Interviewer: The target is a HicA family toxin of a type II toxin-antitoxin system, from an unclassified Methanoculleus: MSRRPANRKARYHQISSTRSISLPRHPVVSGFETIKALKKLGFSFLRQVGSHVQMRKVVEGRRLRVTIPLHDELSTATLNTIVTDVAEFEGMTKEQIYDLLR

The starting binder is an antibody Fv: VH: QVQLQESGPGLVKPSQTLSLTCTVSAYSIDDIYFWNWIRQHPGKGLEWIGYISFDGNTNYNPSLKSRVTISRDTSKNQFSLKLSSVTAADTAVYYCARQKLALPLDSWGQGTTLTVSS VL: DIQMTQSPSSLSASVGDRVTITCRASQNIENFVAWYQQKPGKVPKPLIYSANKLQSGVPSRFSGSGSGTDFTLTISSLQPEDVATYFCHQAYKAPQTFGAGTKLELK

Structure prediction before any mutation:
Amino acid sequence: MSRRPANRKARYHQISSTRSISLPRHPVVSGFETIKALKKLGFSFLRQVGSHVQMRKVVEGRRLRVTIPLHDELSTATLNTIVTDVAEFEGMTKEQIYDLLR
Amino acid sequence: QVQLQESGPGLVKPSQTLSLTCTVSAYSIDDIYFWNWIRQHPGKGLEWIGYISFDGNTNYNPSLKSRVTISRDTSKNQFSLKLSSVTAADTAVYYCARQKLALPLDSWGQGTTLTVSS
Amino acid sequence: DIQMTQSPSSLSASVGDRVTITCRASQNIENFVAWYQQKPGKVPKPLIYSANKLQSGVPSRFSGSGSGTDFTLTISSLQPEDVATYFCHQAYKAPQTFGAGTKLELK
């Protein structure tokens, strides 16, 4: 019963305020898609416990461990936390990280 | 439709190293999945040996970890098991199987019987 | 390590019977339990994942329940083709572990 996962739709959550037009829409992504993006950024799988996966990157004695829930759709809050931590570690903007997830 | 196929010797002498290869078709082993080895002893249940992840990290059953190496060759879309210093207790049917994190082993090879006999 | 204690080790039942097989985890594994069917000479086949979700292509007479430490596989009306050995499996954390199996036979 295995097929190539091909069903992710890129969706954007529009903020409900009319004044939100300048805010980037956050992508709707799964935990697996987030893991795949982090792999491309050089994070390595560390362990899985329950619905949570830890990935880690080590650079010049600095390290970041990121916990990714294995949900089909990550909550906006969870995704933002992951993106914020990764952006700070990589020296990238949050929007640059969100672009990798799109 | 992903397919997995084990290959290797059917008979190995004690103290030798068992070497098995799993060839994967219709799906890349470099994509998001875990690539497992499982064995089943005669008249007994299933034993998880370990996996190699989509990014090459391994995790082994502590009961076997001193004797186990799982590796992959992405250019051939294969992953392999080496089990050193085999004894009669290692006689089993060996399976390779694919797993998405926290979910069941969703695709299995047909299994290959290993007999350890002098 | 998480032990999966499966019972009974064997059972006999008649066509049409409701069959229940249980599995107890040695620690809380939430719902990270799968059930497999293995017919003689065949490879294991997944039936249930996430404790209660039916794998695609599996007849609806199979169902799973439970969470935490106690889990149950149920066959609502046994059919002749259900003669097999059934295993539970935890994928909550490594090392992954299986129950010892339940051999189901027809009376």
């Amino acid at each position: 019963m295995s097929r190539r996962p091909a069903n992710r739709k890129a969706r954007y959550h529009q903020i409900s305020s009319t004044r939100s037009i300048s805010l980037p829409r956050h992508p709707v992504v799964s935990g697996f898609e987030t893991i795949k993006a982090l792999k491309k950024l050089g994070f390595s799988f560390l362990r899985q416990v329950g619905s949570h996966v830890q990935m880690r990157k080590v650079v010049e004695g600095r390290r970041l461990r990121v916990t990714i829930p294995l949900h089909d759709e990550l909550s906006t809050a969870t995704l933002n936390t992951i993106v914020t931590d990764v952006a700070e570690f990589e020296g990238m903007t949050k929007e640059q990280i969100y672009d990798l997830l799109r | 439709q992903v397919q997995l196929q084990e290959s290797g010797p059917g008979l190995v002498k004690p103290s030798q190293t068992l070497s098995l290869t799993c060839t994967v078709s219709a799906y890349s082993i470099d994509d998001i999945y875990f690539w497992n080895w499982i064995r089943q002893h005669p008249g007994k249940g299933l034993e998880w040996i370990g996996y190699i992840s989509f990014d090459g990290n391994t995790n082994y059953n502590p009961s076997l970890k001193s004797r186990v190496t799982i590796s992959r060759d992405t250019s051939k879309n294969q992953f392999s098991l080496k089990l050193s210093s085999v004894t009669a207790a290692d006689t089993a049917v060996y399976y390779c199987a694919r797993q998405k994190l926290a979910l069941p082993l969703d695709s299995w090879g047909q299994g290959t019987t290993l007999t350890v006999s002098s | 390590d998480i032990q999966m204690t499966q019972s009974p080790s064997s059972l006999s039942a008649s066509v049409g019977d409701r069959v229940t097989i249980t599995c107890r985890a040695s620690q809380n594994i939430e719902n990270f339990v799968a059930w497999y069917q293995q017919k003689p000479g065949k490879v294991p086949k997944p039936l249930i994942y996430s404790a209660n979700k039916l794998q695609s292509g599996v007849p609806s007479r199979f169902s799973g329940s439970g969470s935490g430490t106690d889990f149950t596989l149920t066959i609502s009306s046994l059919q002749p083709e259900d003669v097999a050995t059934y295993f539970c499996h935890q994928a909550y954390k490594a090392p992954q572990t299986f129950g010892a199996g339940t051999k189901l036979e027809l009376k």

Where do they meet?

Designer: Across target helix residues Phe32, Ile35, Lys36 and Lys39, strand residues Phe45, Gln48 and Val49, and loop residues Gly50, Ser51 and Leu70. VH covers the helix and Phe45, while VL covers Gln48 through Ser51. Binder residues are labelled VH or VL and numbered sequentially along each chain; unlabelled residues are the target's. All structures, and all gains or losses in binding, are computed rather than measured. The reference is the best design so far.

Interviewer: Compare VH Tyr27→Arg/Ala102→Pro with the start: which binds more tightly?

Designer: The variant is predicted to, and becomes the reference. In CDR-H3, VH Pro102 rests against Gly50, which alanine only grazes, and may stiffen the loop. VH position 27 makes no lasting contact either way. Some interactions disappear, including VH Asp31's salt bridge to Lys36, so contacts only partly explain the gain.

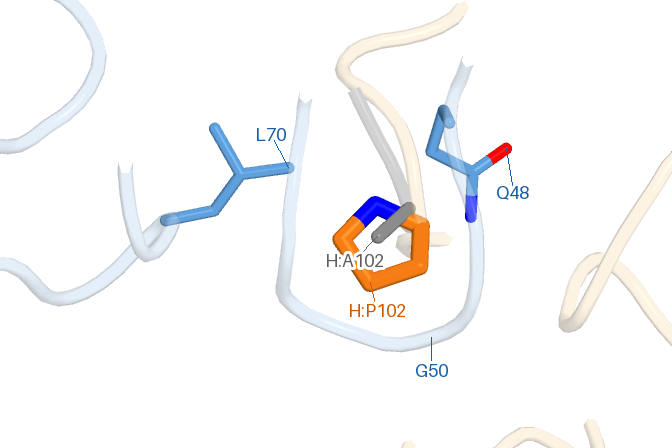
VH Ala102→Pro beside Gln48, Gly50 and Leu70, with the old side chain gray, the new orange and the target blue. These views use one predicted model apiece and draw its polar contacts as dashes; the discussion ignores those that don't recur across predictions.

Interviewer: Is VH Asn57→Ile/Lys100→Arg tolerated without loss of affinity?

Designer: No, predicted affinity falls. In CDR-H2, isoleucine still touches Phe45 but cannot make asparagine's hydrogen bond to its backbone. VH Arg100 also loses lysine's contact with Phe32. Either could matter.

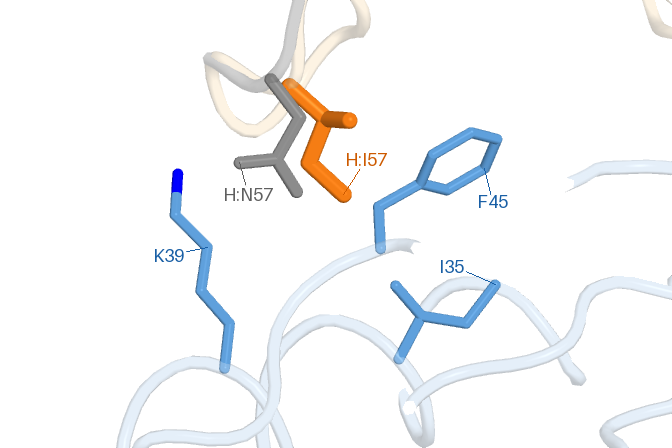
VH Asn57→Ile near Ile35, Lys39 and Phe45, with the old binder superimposed on the new pose.

Interviewer: Does VH Asp55→Leu with VL Tyr92→Asp reduce affinity?

Designer: Yes, sharply in the prediction, with no reliable pose. In the reference, VH Asp55 hydrogen-bonds to Phe45's backbone, which a leucine side chain cannot do. VL Tyr92, in CDR-L3, lies against Val49 and Gly50, and a small charged replacement probably covers them poorly.

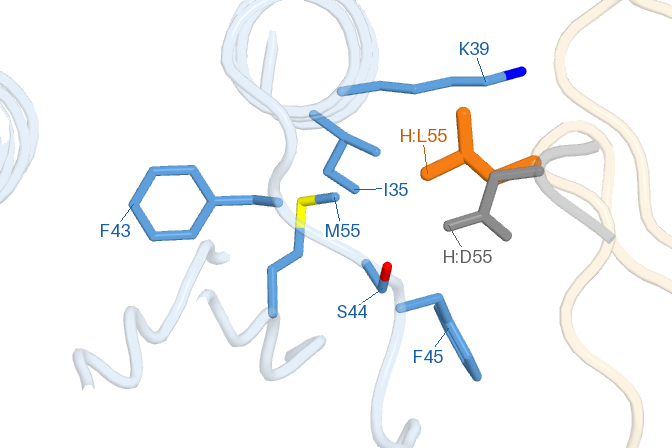
VH Asp55→Leu near Lys39, Ser44 and Phe45, overlaid on the reference pose.

Interviewer: Quick sanity check on VH Arg27→Tyr/Ser53→Asn: gain, loss, or wash?

Designer: A predicted loss. VH position 27 stays out of contact, and VH Asn53 skims Phe45 as serine does. The pose shifts, however, adding helix contacts while loosening the hold on Val49 and Gly50. The mutated residues' own contacts don't explain why.

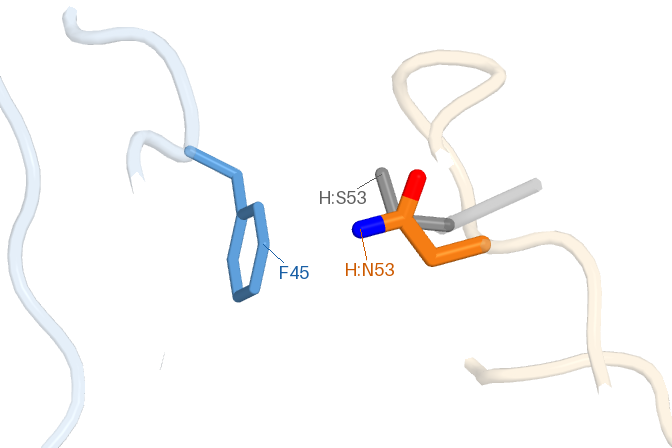
VH Ser53→Asn beside Phe45.

Interviewer: Which binds more tightly, VH Phe54→Tyr/Pro102→Gly or the reference?

Designer: The reference, by a wide computed margin; the variant's placement is uncertain. VH Phe54 normally sits against Ile35 and Lys39, where an added hydroxyl may fit badly. Glycine removes the proline ring that meets Gly50 and probably loosens CDR-H3.

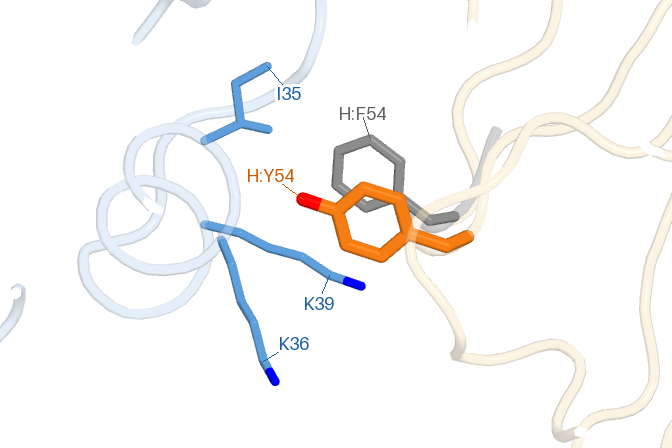
VH Phe54→Tyr near Ile35, Lys36 and Lys39, overlaid on the reference pose.

Interviewer: Is VH Tyr51→Glu/Asn57→Arg tolerated?

Designer: No, modelled affinity drops steeply and no convincing pose emerges. VH Tyr51 brushes Phe45, while VH Asn57 touches it and bonds to its backbone. Charged replacements plausibly suit this aromatic patch poorly.

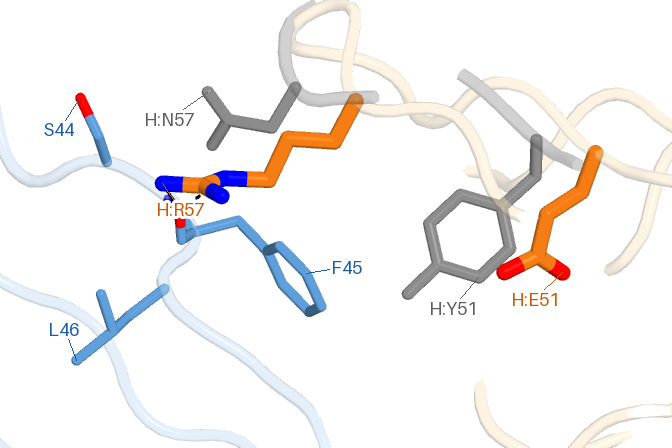
VH Tyr51→Glu/Asn57→Arg near Ser44, Phe45 and Leu46.

Interviewer: Does VH Phe54→Glu/Asn57→Tyr/Leu101→Thr weaken binding?

Designer: Yes, a large loss is predicted, without a dependable pose. Glutamate might pair with Lys39, but sacrifices the ring covering Ile35. Tyrosine may crowd Phe45, and threonine shortens the side chain that meets Gln48. The effects can't be separated.

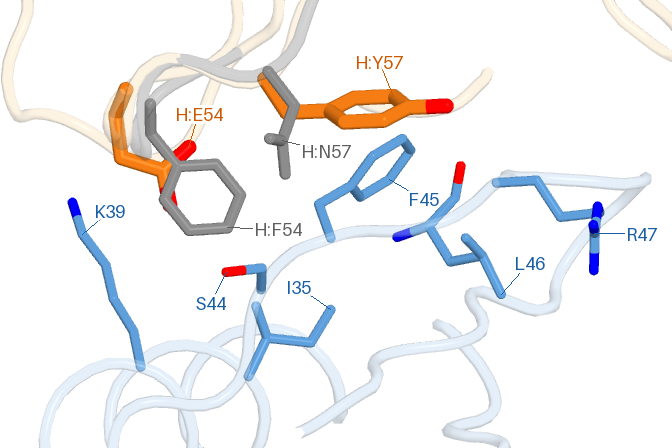
VH Phe54→Glu/Asn57→Tyr near Ile35, Lys39 and Phe45, overlaid on the reference pose.

Interviewer: VH Asn57→Trp/Leu101→Thr: gain, loss, or wash?

Designer: A heavy predicted loss, again with no settled placement, although VH Phe54 is intact. Tryptophan may be too bulky for asparagine's spot by Phe45's backbone, but VH Thr101 appears in both variants and could be responsible.

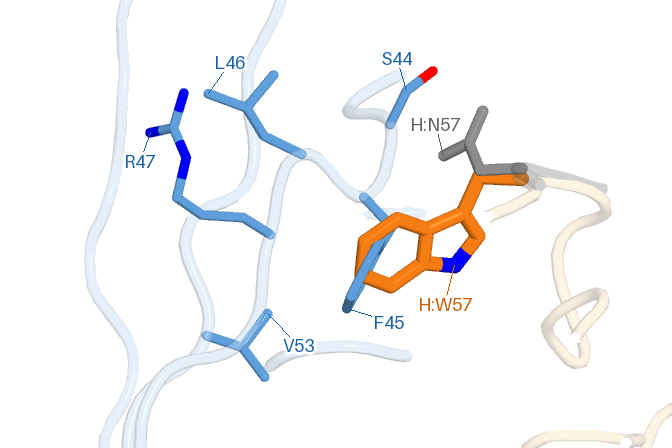
VH Asn57→Trp near Ser44, Phe45 and Leu46, overlaid on the reference pose.

Interviewer: Compare VH Phe34→His/Leu101→Tyr/Pro102→Leu with the reference: which is tighter?

Designer: The reference is predicted to be far tighter, and the variant lacks a trustworthy pose. Histidine puts polarity where VH Phe34, in CDR-H1, meets Phe45. The larger CDR-H3 residues may not fit where the originals touch Gln48 and Gly50.

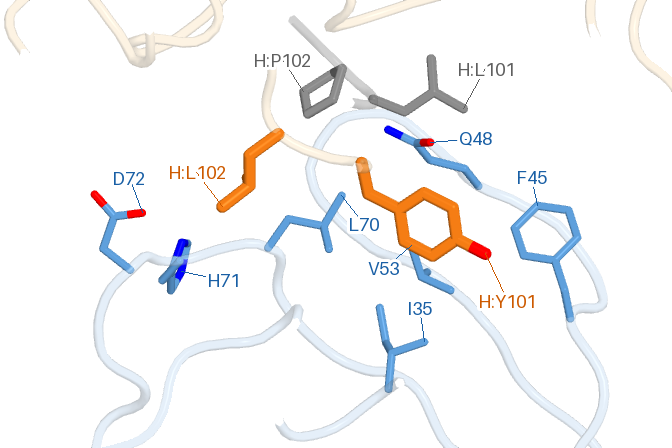
VH Leu101→Tyr/Pro102→Leu near Gln48, Val53 and Leu70.

Interviewer: Is VH Phe34→Leu with VL Phe32→His tolerated?

Designer: Yes, predicted affinity improves greatly, making this the reference. VL His32, in CDR-L1, keeps phenylalanine's contact with Gly50 and Ser51 and adds hydrogen bonds to Ser51's side chain and backbone. A polar ring seems well matched to this loop. VH Leu34 preserves nonpolar contact with Phe45, which VH Ser53 now also presses against, while VH Pro102 trades Gly50 for Leu70. Neither mutation can take sole credit.

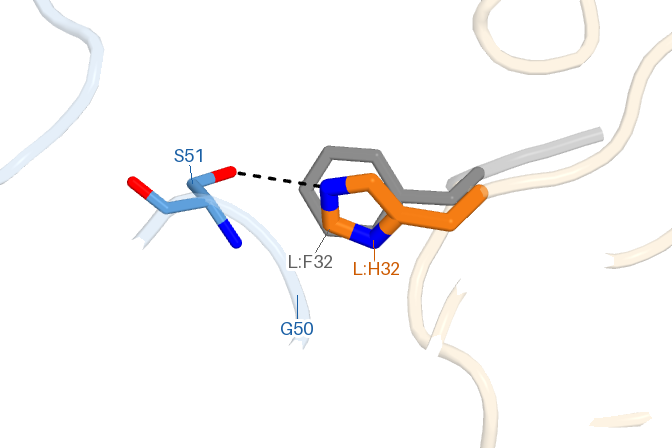
VL Phe32→His beside Gly50 and Ser51.

Interviewer: Does VH Leu101→Tyr/Pro102→Trp reduce affinity?

Designer: Yes, severely in the model, which cannot place the variant confidently. The reference's leucine and proline nestle against Gln48, with proline also reaching Leu70. Large aromatics probably overfill that space.

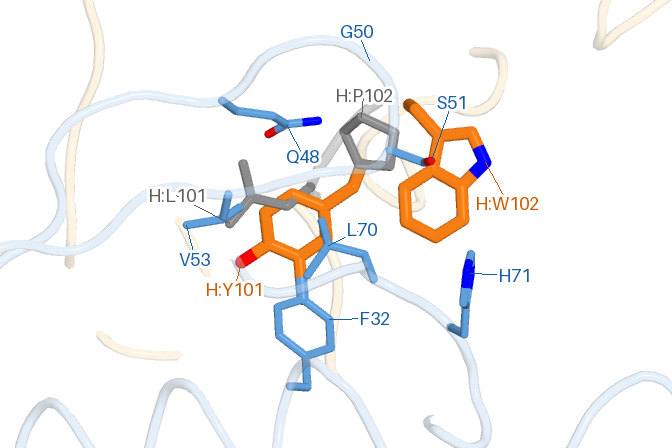
VH Leu101→Tyr/Pro102→Trp near Gln48, Gly50 and Leu70.

Interviewer: VH Leu34→Thr/Asn57→Thr: gain, loss, or wash?

Designer: A large computed loss. VH Thr57 keeps asparagine's contact with Phe45 and adds a hydrogen bond to Lys39. But the shorter VH Thr34 no longer holds Phe45, and VH Tyr51 and VH Ser53 lose their grip on it too. Weaker packing around that ring is the likely cost.

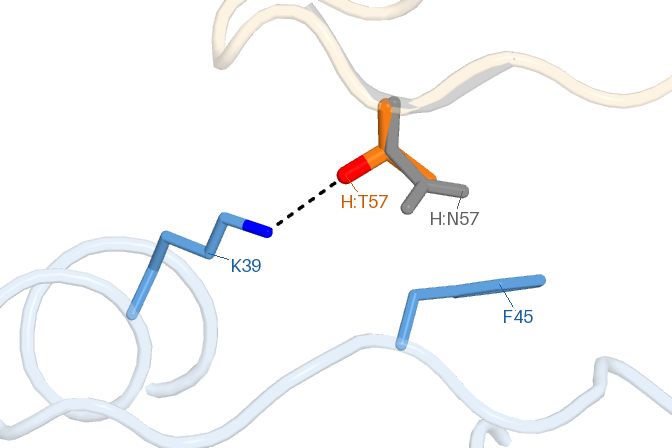
VH Asn57→Thr near Lys39 and Phe45, with the old binder superimposed on the new pose.

Interviewer: Which binds better, VH Ser53→Leu/Asn57→Pro with VL His32→Glu, or the reference?

Designer: The reference, by a long way in the prediction; the variant's pose is unresolved. Both original VH residues touch Phe45, where leucine could crowd and proline could distort CDR-H2. Glutamate removes the ring that lies on Gly50 and bonds to Ser51.

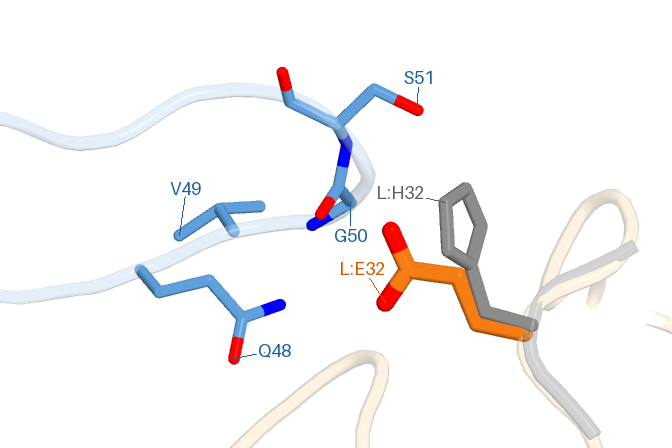
VL His32→Glu near Gly50 and Ser51, overlaid on the reference pose.

Interviewer: Is affinity preserved with VH Tyr51→Leu/Pro102→Ile?

Designer: No, it is expected to fall substantially. VH Leu51 loses tyrosine's contact with Phe45, and VH Ile102 retains Leu70 but not Gln48. The backbone hydrogen bonds from VL Ala91 and VL Tyr92 to Gln48 also vanish, and a new one from VH Leu101 apparently doesn't compensate.

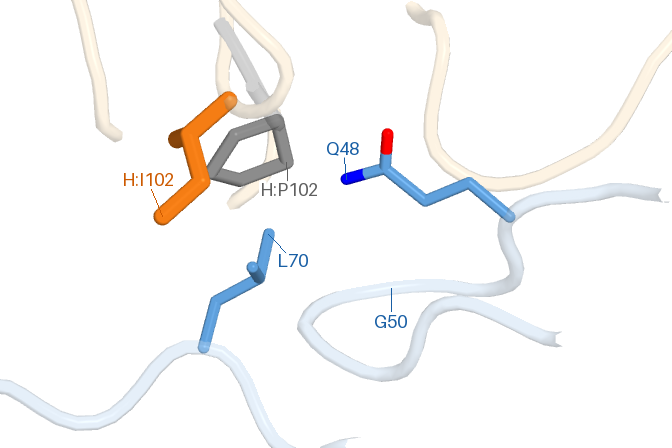
VH Pro102→Ile near Gln48, Gly50 and Leu70.

Interviewer: Does VH Leu34→Tyr/Phe54→Asp with VL Tyr92→Trp reduce affinity?

Designer: Yes, the predicted drop is large, and no credible pose remains. Aspartate removes the ring spanning Ile35, Lys39 and Phe45. Tyrosine brings a hydroxyl to leucine's place beside Phe45, and tryptophan may disturb VL Tyr92's fit along Gln48 through Gly50.

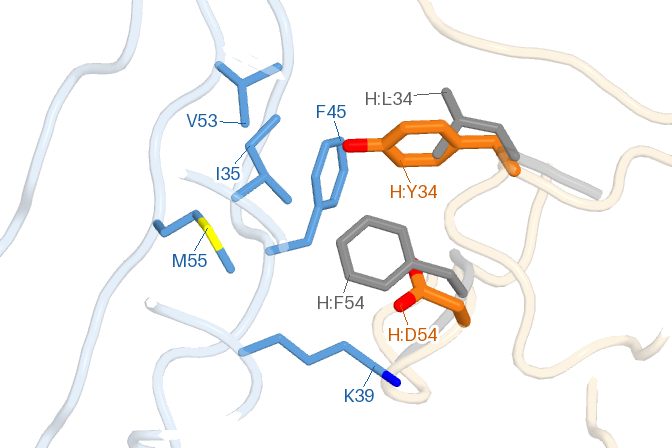
VH Leu34→Tyr/Phe54→Asp near Ile35, Lys39 and Phe45, overlaid on the reference pose.

Interviewer: VH Arg27→Tyr/Asn57→Thr/Pro104→Gly: gain, loss, or wash?

Designer: A predicted gain, and it is carried forward. VH Thr57 touches Phe45 and restores the bond to its backbone, which asparagine lacks in this reference. VH Lys100 and VH Leu101 gain Phe32, while VL His32 loses its bond to Ser51's backbone. VH positions 27 and 104 make no stable contact, though glycine may let CDR-H3 resettle. Threonine's appearance here suggests that VH Thr34 drives the earlier loss, without proving it.

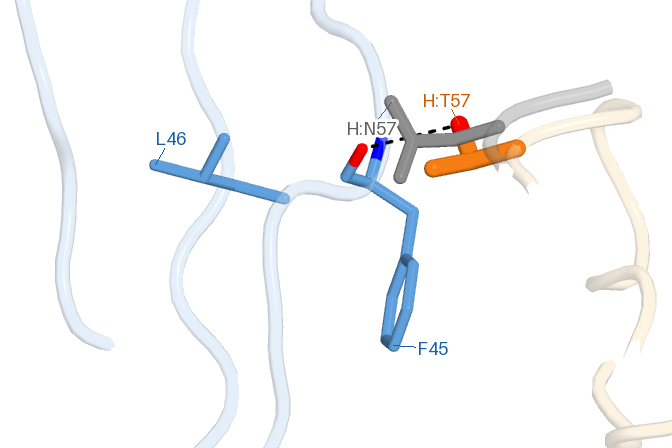
VH Asn57→Thr beside Phe45 and Leu46.

Interviewer: Which design is best overall?

Designer: That last variant, with a confidently modelled interface and far better predicted binding than the start. It carries VH Phe34→Leu/Asn57→Thr/Ala102→Pro/Pro104→Gly and VL Phe32→His, with VH Tyr27 restored.

Its sequence is: VH: QVQLQESGPGLVKPSQTLSLTCTVSAYSIDDIYLWNWIRQHPGKGLEWIGYISFDGTTNYNPSLKSRVTISRDTSKNQFSLKLSSVTAADTAVYYCARQKLPLGLDSWGQGTTLTVSS VL: DIQMTQSPSSLSASVGDRVTITCRASQNIENHVAWYQQKPGKVPKPLIYSANKLQSGVPSRFSGSGSGTDFTLTISSLQPEDVATYFCHQAYKAPQTFGAGTKLELK

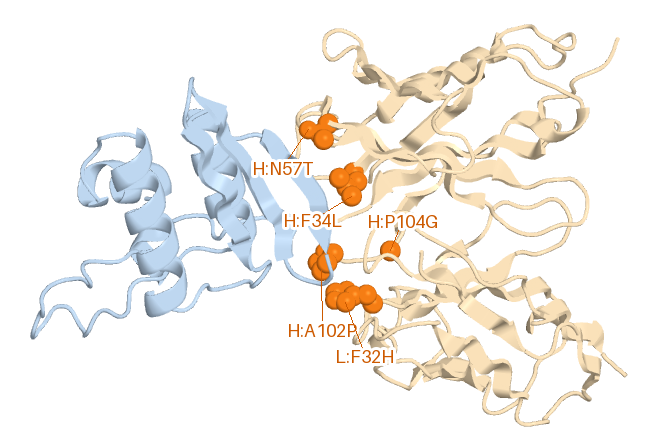
The final complex, with the target pale blue, the binder pale orange and side chains that differ from the start as orange spheres.

Interviewer: What does this target want from a binder?

Designer: The predictions favor enclosing Phe45 with hydrophobic VH Leu34 and aromatic VH Tyr51 and VH Phe54, while small polar VH Asp55 and VH Thr57 bond to its backbone. The helix takes nonpolar contact from VH Ile32 and VH Phe54. VH Leu101 and compact VH Pro102 suit the space among Phe32, Gln48 and Leu70. VL Ala91 and VL Tyr92 hold Gln48 through their backbones, and Ser51 suits a hydrogen-bonding ring like VL His32.

The predictions disfavor large aromatics at VH 57, 101 and 102, acidic replacements for interface rings, and thinner packing around Phae45's ring. Since every variant combines mutations, these preferences are inferences at any single position.